The target is the purine-binding chemotaxis protein CheW from a Clostridia bacterium.

Target sequence: MEQFVVFKLGQEEYGLDILKVQEIIRPFKPVKLPNSPDYVLGIIDLREEIIPIIDLKRFLNLGSLAETEETRIIVLKQNEHALGILVDEVEEVLRIDQQKITSSGDFEHNLNKEFIYGIAKVEGRLIVLLDLATVI

Starting minibinder: SREEERRRGVEALRQALDVVSARYLGKFSGRKIMRLAPALALLFGAALTADEIREMVREHAELFPGLTPEEVVREYEEYIRRR

The two are predicted to dock like this:
Amino acid sequence: MEQFVVFKLGQEEYGLDILKVQEIIRPFKPVKLPNSPDYVLGIIDLREEIIPIIDLKRFLNLGSLAETEETRIIVLKQNEHALGILVDEVEEVLRIDQQKITSSGDFEHNLNKEFIYGIAKVEGRLIVLLDLATVI
Amino acid sequence: SREEERRRGVEALRQALDVVSARYLGKFSGRKIMRLAPALALLFGAALTADEIREMVREHAELFPGLTPEEVVREYEEYIRRR
Repeated sequence: MEQFVVFKLGQEEYGLDILKVQEIIRPFKPVKLPNSPDYVLGIIDLREEIIPIIDLKRFLNLGSLAETEETRIIVLKQNEHALGILVDEVEEVLRIDQQKITSSGDFEHNLNKEFIYGIAKVEGRLIVLLDLATVI
Repeated sequence: SREEERRRGVEALRQALDVVSARYLGKFSGRKIMRLAPALALLFGAALTADEIREMVREHAELFPGLTPEEVVREYEEYIRRR
């Protein structure tokens, strides 16, 4: 695993394995689902696929997202299932050597460790690498 | 309690499937809509029992054409096992 889509939640940088990313799209309004958890924004129809959309910031307990021109949905796919995550901004695709990735167990962070693949330090940047397979 | 929270999630999932059925009946196959149900269950924290799946299949027969309730239970259990 060497390439990651780097994105922002607030001022912090996060990464997802590029092999899990189907596409990145501009937001459009999802169909709301009644009585769903507040991080579930609803569902969208994307080219004959019905995809649930979540506010990733709320899901990870990092606050709420205010939509701007930089806001994006990252569409993740695993097997036959897809999940859209709303993020503040998508920055780049970055190659990260495995040697620069450390276990989340040695990192002081408030995130639920279930979703952390590892932590990377690259050129003075701290990037939290996520694994959302259990949600897809 | 955890069971009360799970049951609220199951009820929210049932309501979500009502919305999906009302919006997408006739546009998408039942199998495509069926794949959404386990994903929403995970997002809602609603671990489904076999009886709840059977009830949902009966209530949403249009989403599961040609499948028995037991076949849907098996597909759900396989989905959960692969995670």

All structures and outcomes here are computer predictions that have not been tested experimentally.

What happens with A16K, which puts lysine in place of a helix 1 alanine resting against the target's L33? Predicted affinity falls sharply relative to the starting design, which remains the reference, the best design so far. The variant has no reliable modelled pose. A long, charged side chain probably cannot fit where a methyl group met a leucine.

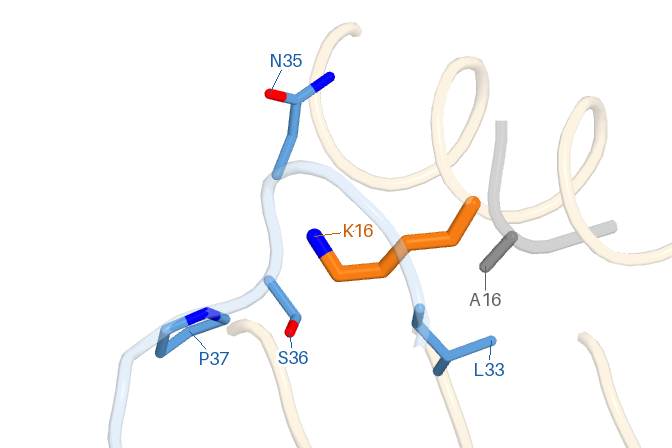
A16K near the target's L33, N35, S36 and P37, with the old side chain gray, the new one orange and target residues blue. In every panel, a dashed line is a polar contact in that particular model; the text counts only contacts that most of the models share.

Q15, next along helix 1, hydrogen-bonds to the target's N35, so what does Q15E do? It is predicted to improve binding, and the variant becomes the reference. Glutamate keeps the hydrogen bond, while the binder's Y24 loses touch with the target's D45. These contacts do not explain the gain.

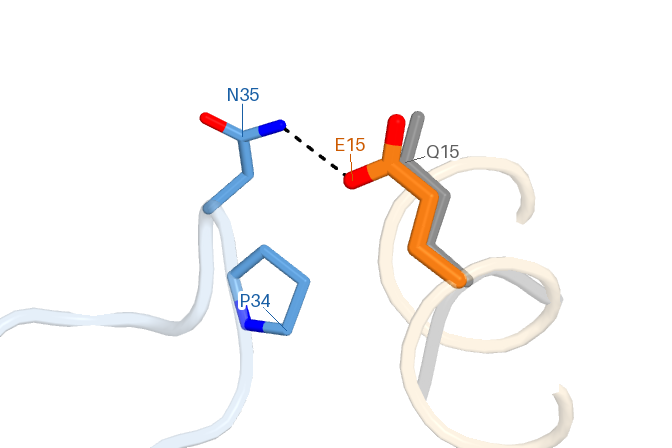
Q15E beside the target's P34 and N35.

How does R83P fare, given that the binder's terminal arginine lies against the target's T134 and hydrogen-bonds to the backbone of I136? Predicted affinity decreases. Proline only grazes the target's Q78, and although the binder's R82 takes over the bond to I136, its L42 loses contact with the target's V135. The rigid ring may disturb how this end of the binder settles.

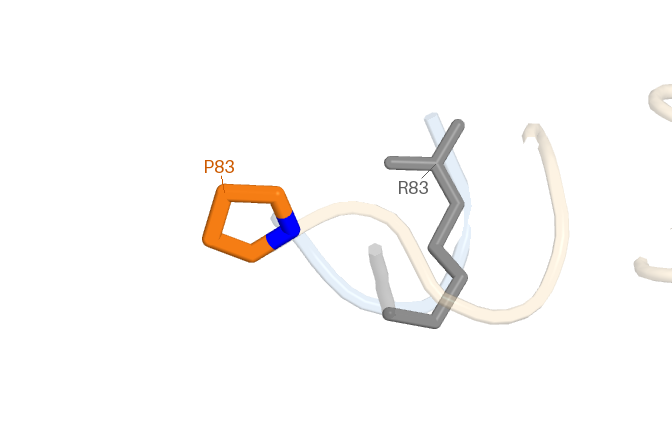
R83P, with the old binder laid onto the new pose and no target residue close enough to draw.

What about R23F, at a helix 1 arginine that only brushes the target's V31? The change is predicted to impair binding severely. Phenylalanine does pack against V31, so the contacts leave the loss unexplained, and an added hydrophobic contact is no guarantee of a better design.

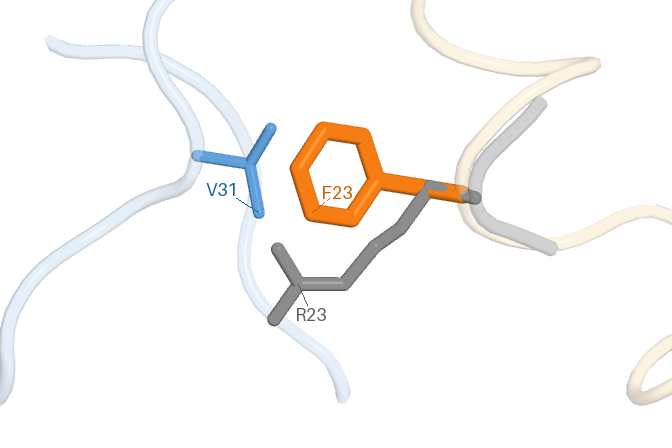
R23F next to the target's V31.

A39 in helix 2 has no consistent contact with the target, so what comes of A39V? Predicted affinity increases, and this variant is the new reference. Valine reaches the target's P52 and H81, probably filling space that alanine left empty. The gain comes even though the binder's F28 loses contact with the target's D45, E48 and E49.

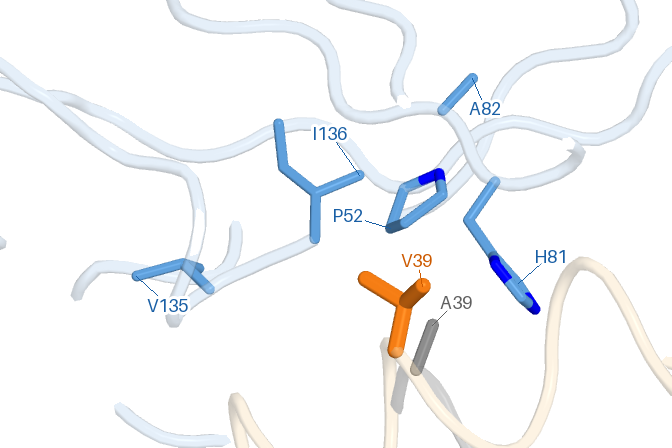
A39V among the target's P52, H81, A82, V135 and I136.

Where does A16M/L42K/R83Y lead, when A16 touches the target's L33, L42 in helix 2 touches V135, and R83 packs and hydrogen-bonds with T134? It leads to a large drop in predicted affinity, with no dependable pose. No single change can be blamed, though crowding by methionine at position 16 would fit the earlier result with lysine.

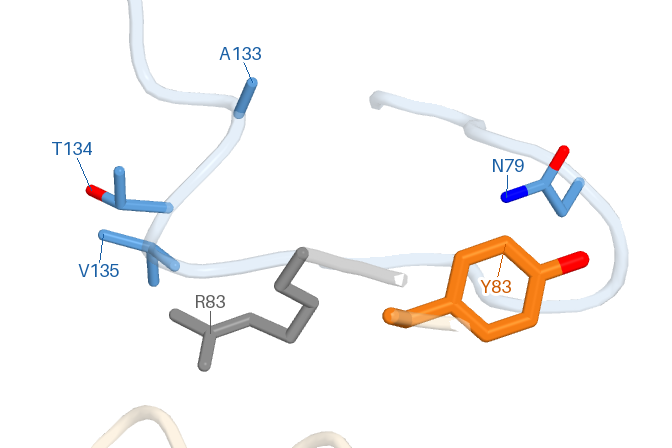
R83Y with the target's N79, A133, T134 and V135.

Y24 in helix 1 lies on the target's I43 and I50, so how does Y24E compare? It is predicted to impair binding greatly, and the model cannot place the binder with confidence. The likely reason is that glutamate removes a broad ring from two hydrophobic side chains and brings a negative charge near the target's D45.

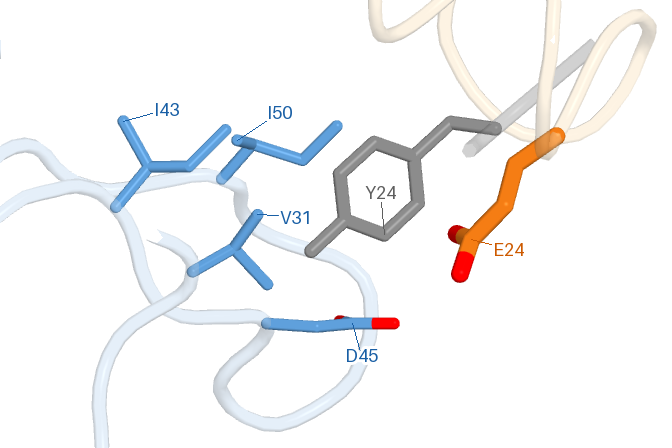
Y24E, laid onto the earlier design's pose, with the target's V31, I43, D45 and I50.

What does L40F do at the helix 2 leucine that contacts the target's L33? Predicted affinity drops steeply, again without a trustworthy pose. Both side chains are hydrophobic, so shape is the likelier cause: the larger, rigid ring may not fit the space that leucine occupies.

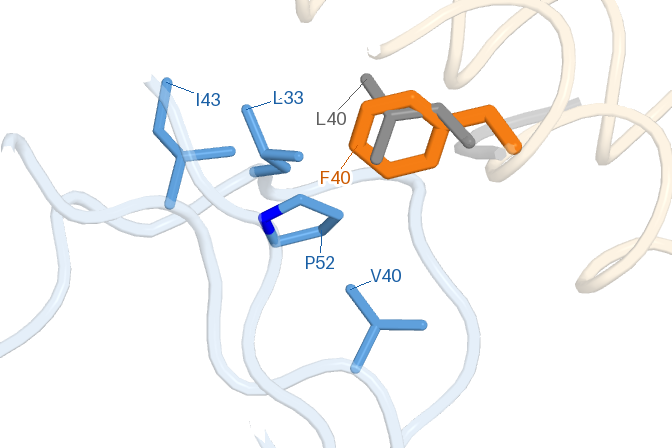
L40F with the target's L33, V40, I43 and P52.

And V19Q, where a helix 1 valine sits against the target's L33 and P34? This change is predicted to impair binding. Glutamine still meets P34 but no longer L33, which suggests that a compact nonpolar side chain covers this part of the target's loop better than a long polar one.

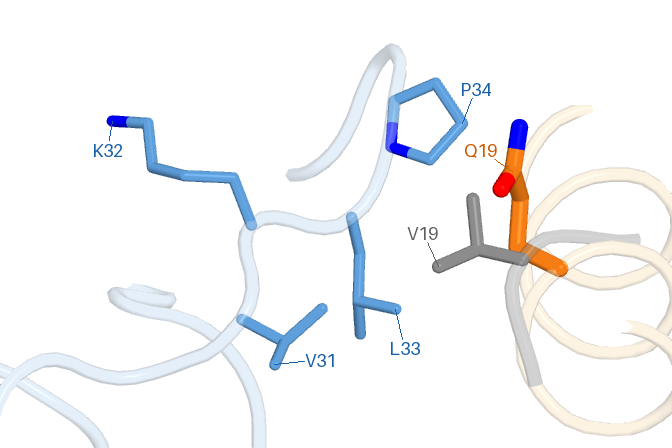
V19Q along the target's V31, K32, L33 and P34.

The neighboring V20 makes only glancing contact with the target's I43, so what follows from V20I? Predicted affinity rises, and the variant takes over as the reference. Isoleucine packs against I43, its extra carbon apparently closing a small gap while preserving valine's branched, hydrophobic character.

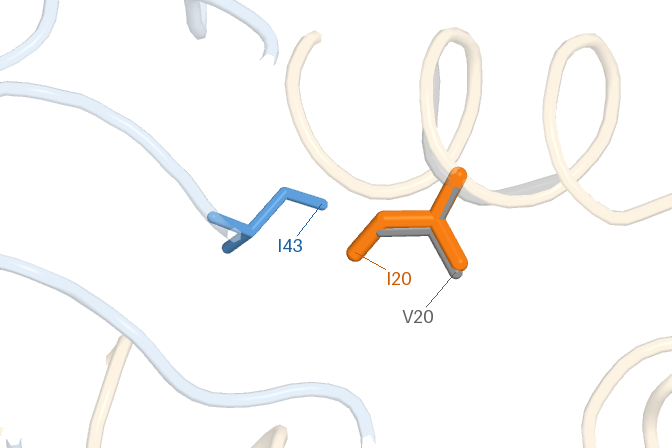
V20I facing the target's I43.

What is the effect of P38F/G45R/R83Q? P38 in helix 2 and G45 in a loop have no lasting target contacts, while R83 hydrogen-bonds to the backbone of the target's A133 and I136. Together the changes are predicted to improve binding, and all three enter the reference.

F38 and R45 only skim the target's H81 and Y39, respectively, and Q83 packs on T134 while keeping the bond to I136. The binder's F28 regains the target's D45, E48 and E49, whereas its M34, R35 and L40 lose contacts with H81, E49 and P52, respectively. The interface may have shifted a little, but no one change can be credited.

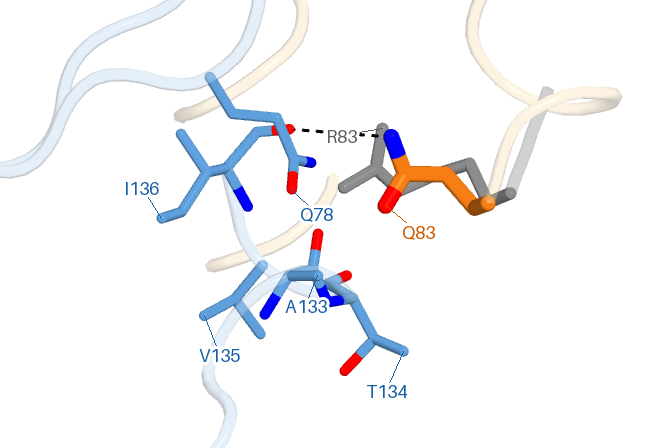
R83Q with the target's Q78, A133, T134, V135 and I136.

How does L42Q, at the leucine touching the target's V135, compare with this reference? Predicted affinity is about the same, and the reference stays. Glutamine still packs against V135 and adds a hydrogen bond to the target's T134 backbone, while the binder's Q83 loses its bond to I136. The gain and loss may cancel.

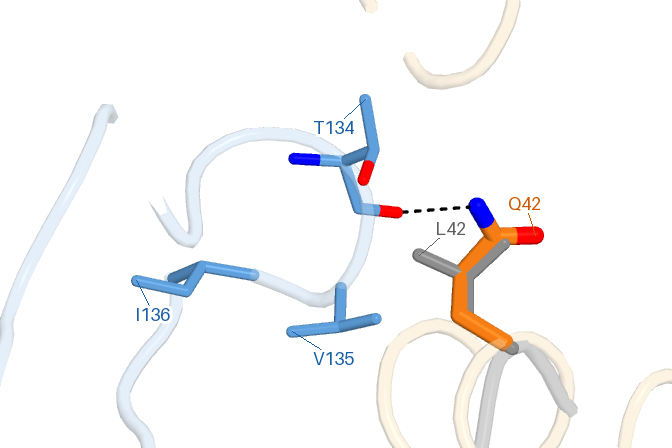
L42Q beside the target's T134, V135 and I136.

Q83 rests on the target's T134 and bonds to the I136 backbone, so what does Q83L bring? It makes little difference to predicted binding and is not carried forward. Leucine keeps the T134 contact without the hydrogen bond, suggesting that this bond is dispensable and that proline's earlier cost had another source.

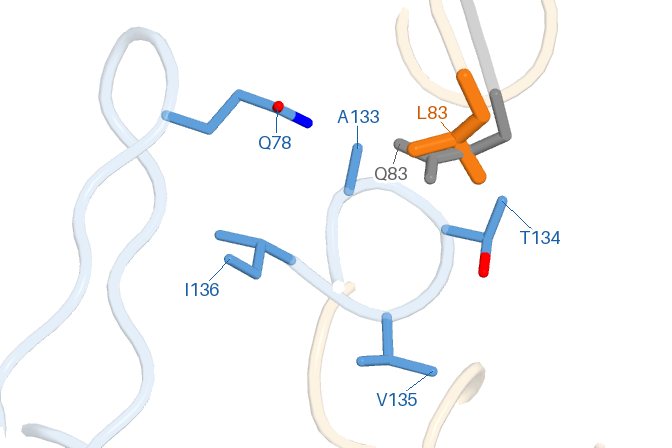
Q83L with the target's Q78, A133, T134, V135 and I136.

What of K32L, which replaces a helix 2 lysine that hydrogen-bonds to the target's E48 backbone and forms a salt bridge with E49? Predicted affinity is essentially unchanged, so lysine stays. Leucine makes only faint contact with E48 and I50. The lost interactions may be worth little because water competes for charged groups at the edge of an interface.

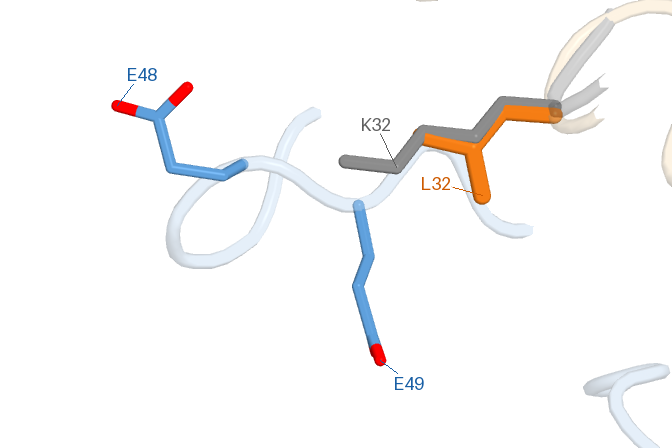
K32L near the target's E48 and E49.

What happens with Y24L/F28I/Y79F? Y24 covers the target's I43 and I50, the loop residue F28 spans D45, E48, E49 and I50, and Y79 in helix 4 packs on H81 and I136 and hydrogen-bonds to the I136 backbone. The combination is predicted to impair binding.

L24 and I28 touch only I50, and F79 keeps its packing without the hydrogen bond. The binder's L40 gains the target's P52, but I20 and L36 lose I43, and K27 loses its salt bridge to D45. Thinner coverage around I43 is a plausible cause, though the three changes cannot be separated.

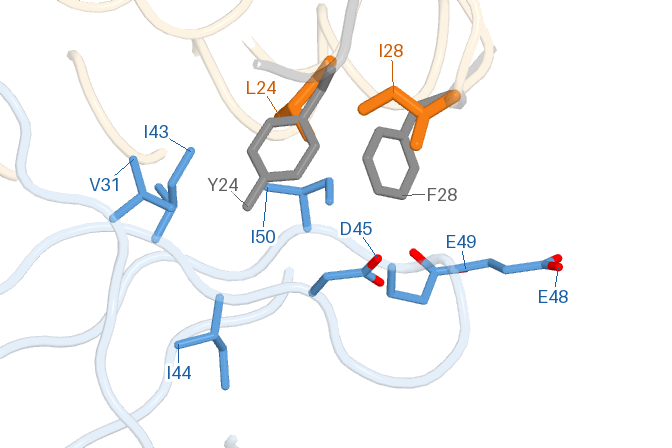
Y24L and F28I with the target's V31, I43, I44, D45, E48, E49 and I50.

What does E15R do, reversing the charge of the residue that hydrogen-bonds to the target's N35? Predicted affinity holds roughly steady, and the reference is kept. Arginine just brushes the target's P34, and the binder's R35 gains a salt bridge with the target's E80, which may offset the lost bond. Negative charge at position 15 therefore does not seem essential.

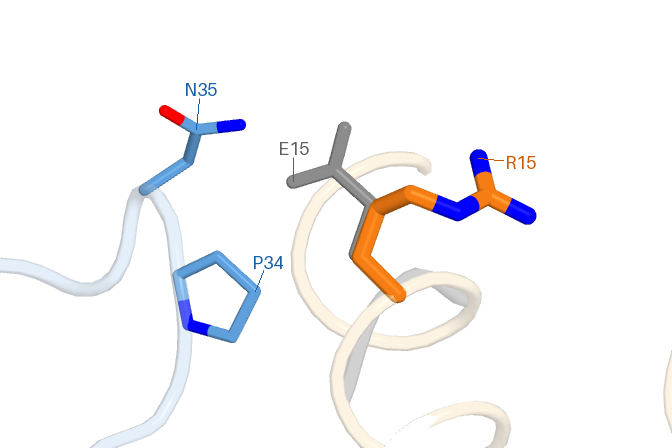
E15R beside the target's P34 and N35.

The best design overall carries Q15E/V20I/P38F/A39V/G45R/R83Q. It has a confidently modelled interface and is predicted to bind far better than the starting design.

Final sequence: SREEERRRGVEALREALDVISARYLGKFSGRKIMRLAFVLALLFRAALTADEIREMVREHAELFPGLTPEEVVREYEEYIRRQ

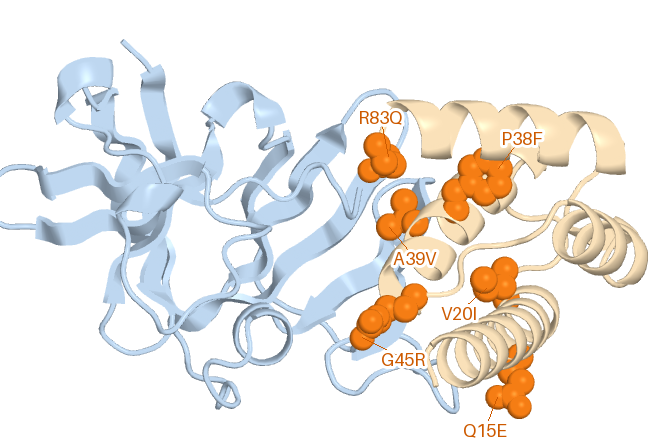
The final complex, with the target pale blue, the binder pale orange and the side chains that differ from the start as orange spheres.

The predictions favor closely fitted hydrophobic side chains over the target's L33, P34, I43, I50 and P52. Facing L33, they favor the binder's small A16, compact V19 and aliphatic L40. Over I43 and I50 they favor I20 and the aromatic Y24, probably helped by F28, and against P52 and H81 they favor V39. The binder's L36, L43 and F44 extend this surface in the model, though none was varied, and Y79 was changed only in combination.

Both predicted gains from added packing come from modestly enlarging a side chain that fell short of the target. Positions 15, 32, 42 and 83 look more forgiving, and losing a hydrogen bond or salt bridge there need not lower predicted affinity. The predictions argue against long side chains at 16, glutamine at 19, phenylalanine at 23 or 40, glutamate at 24 and proline at 83.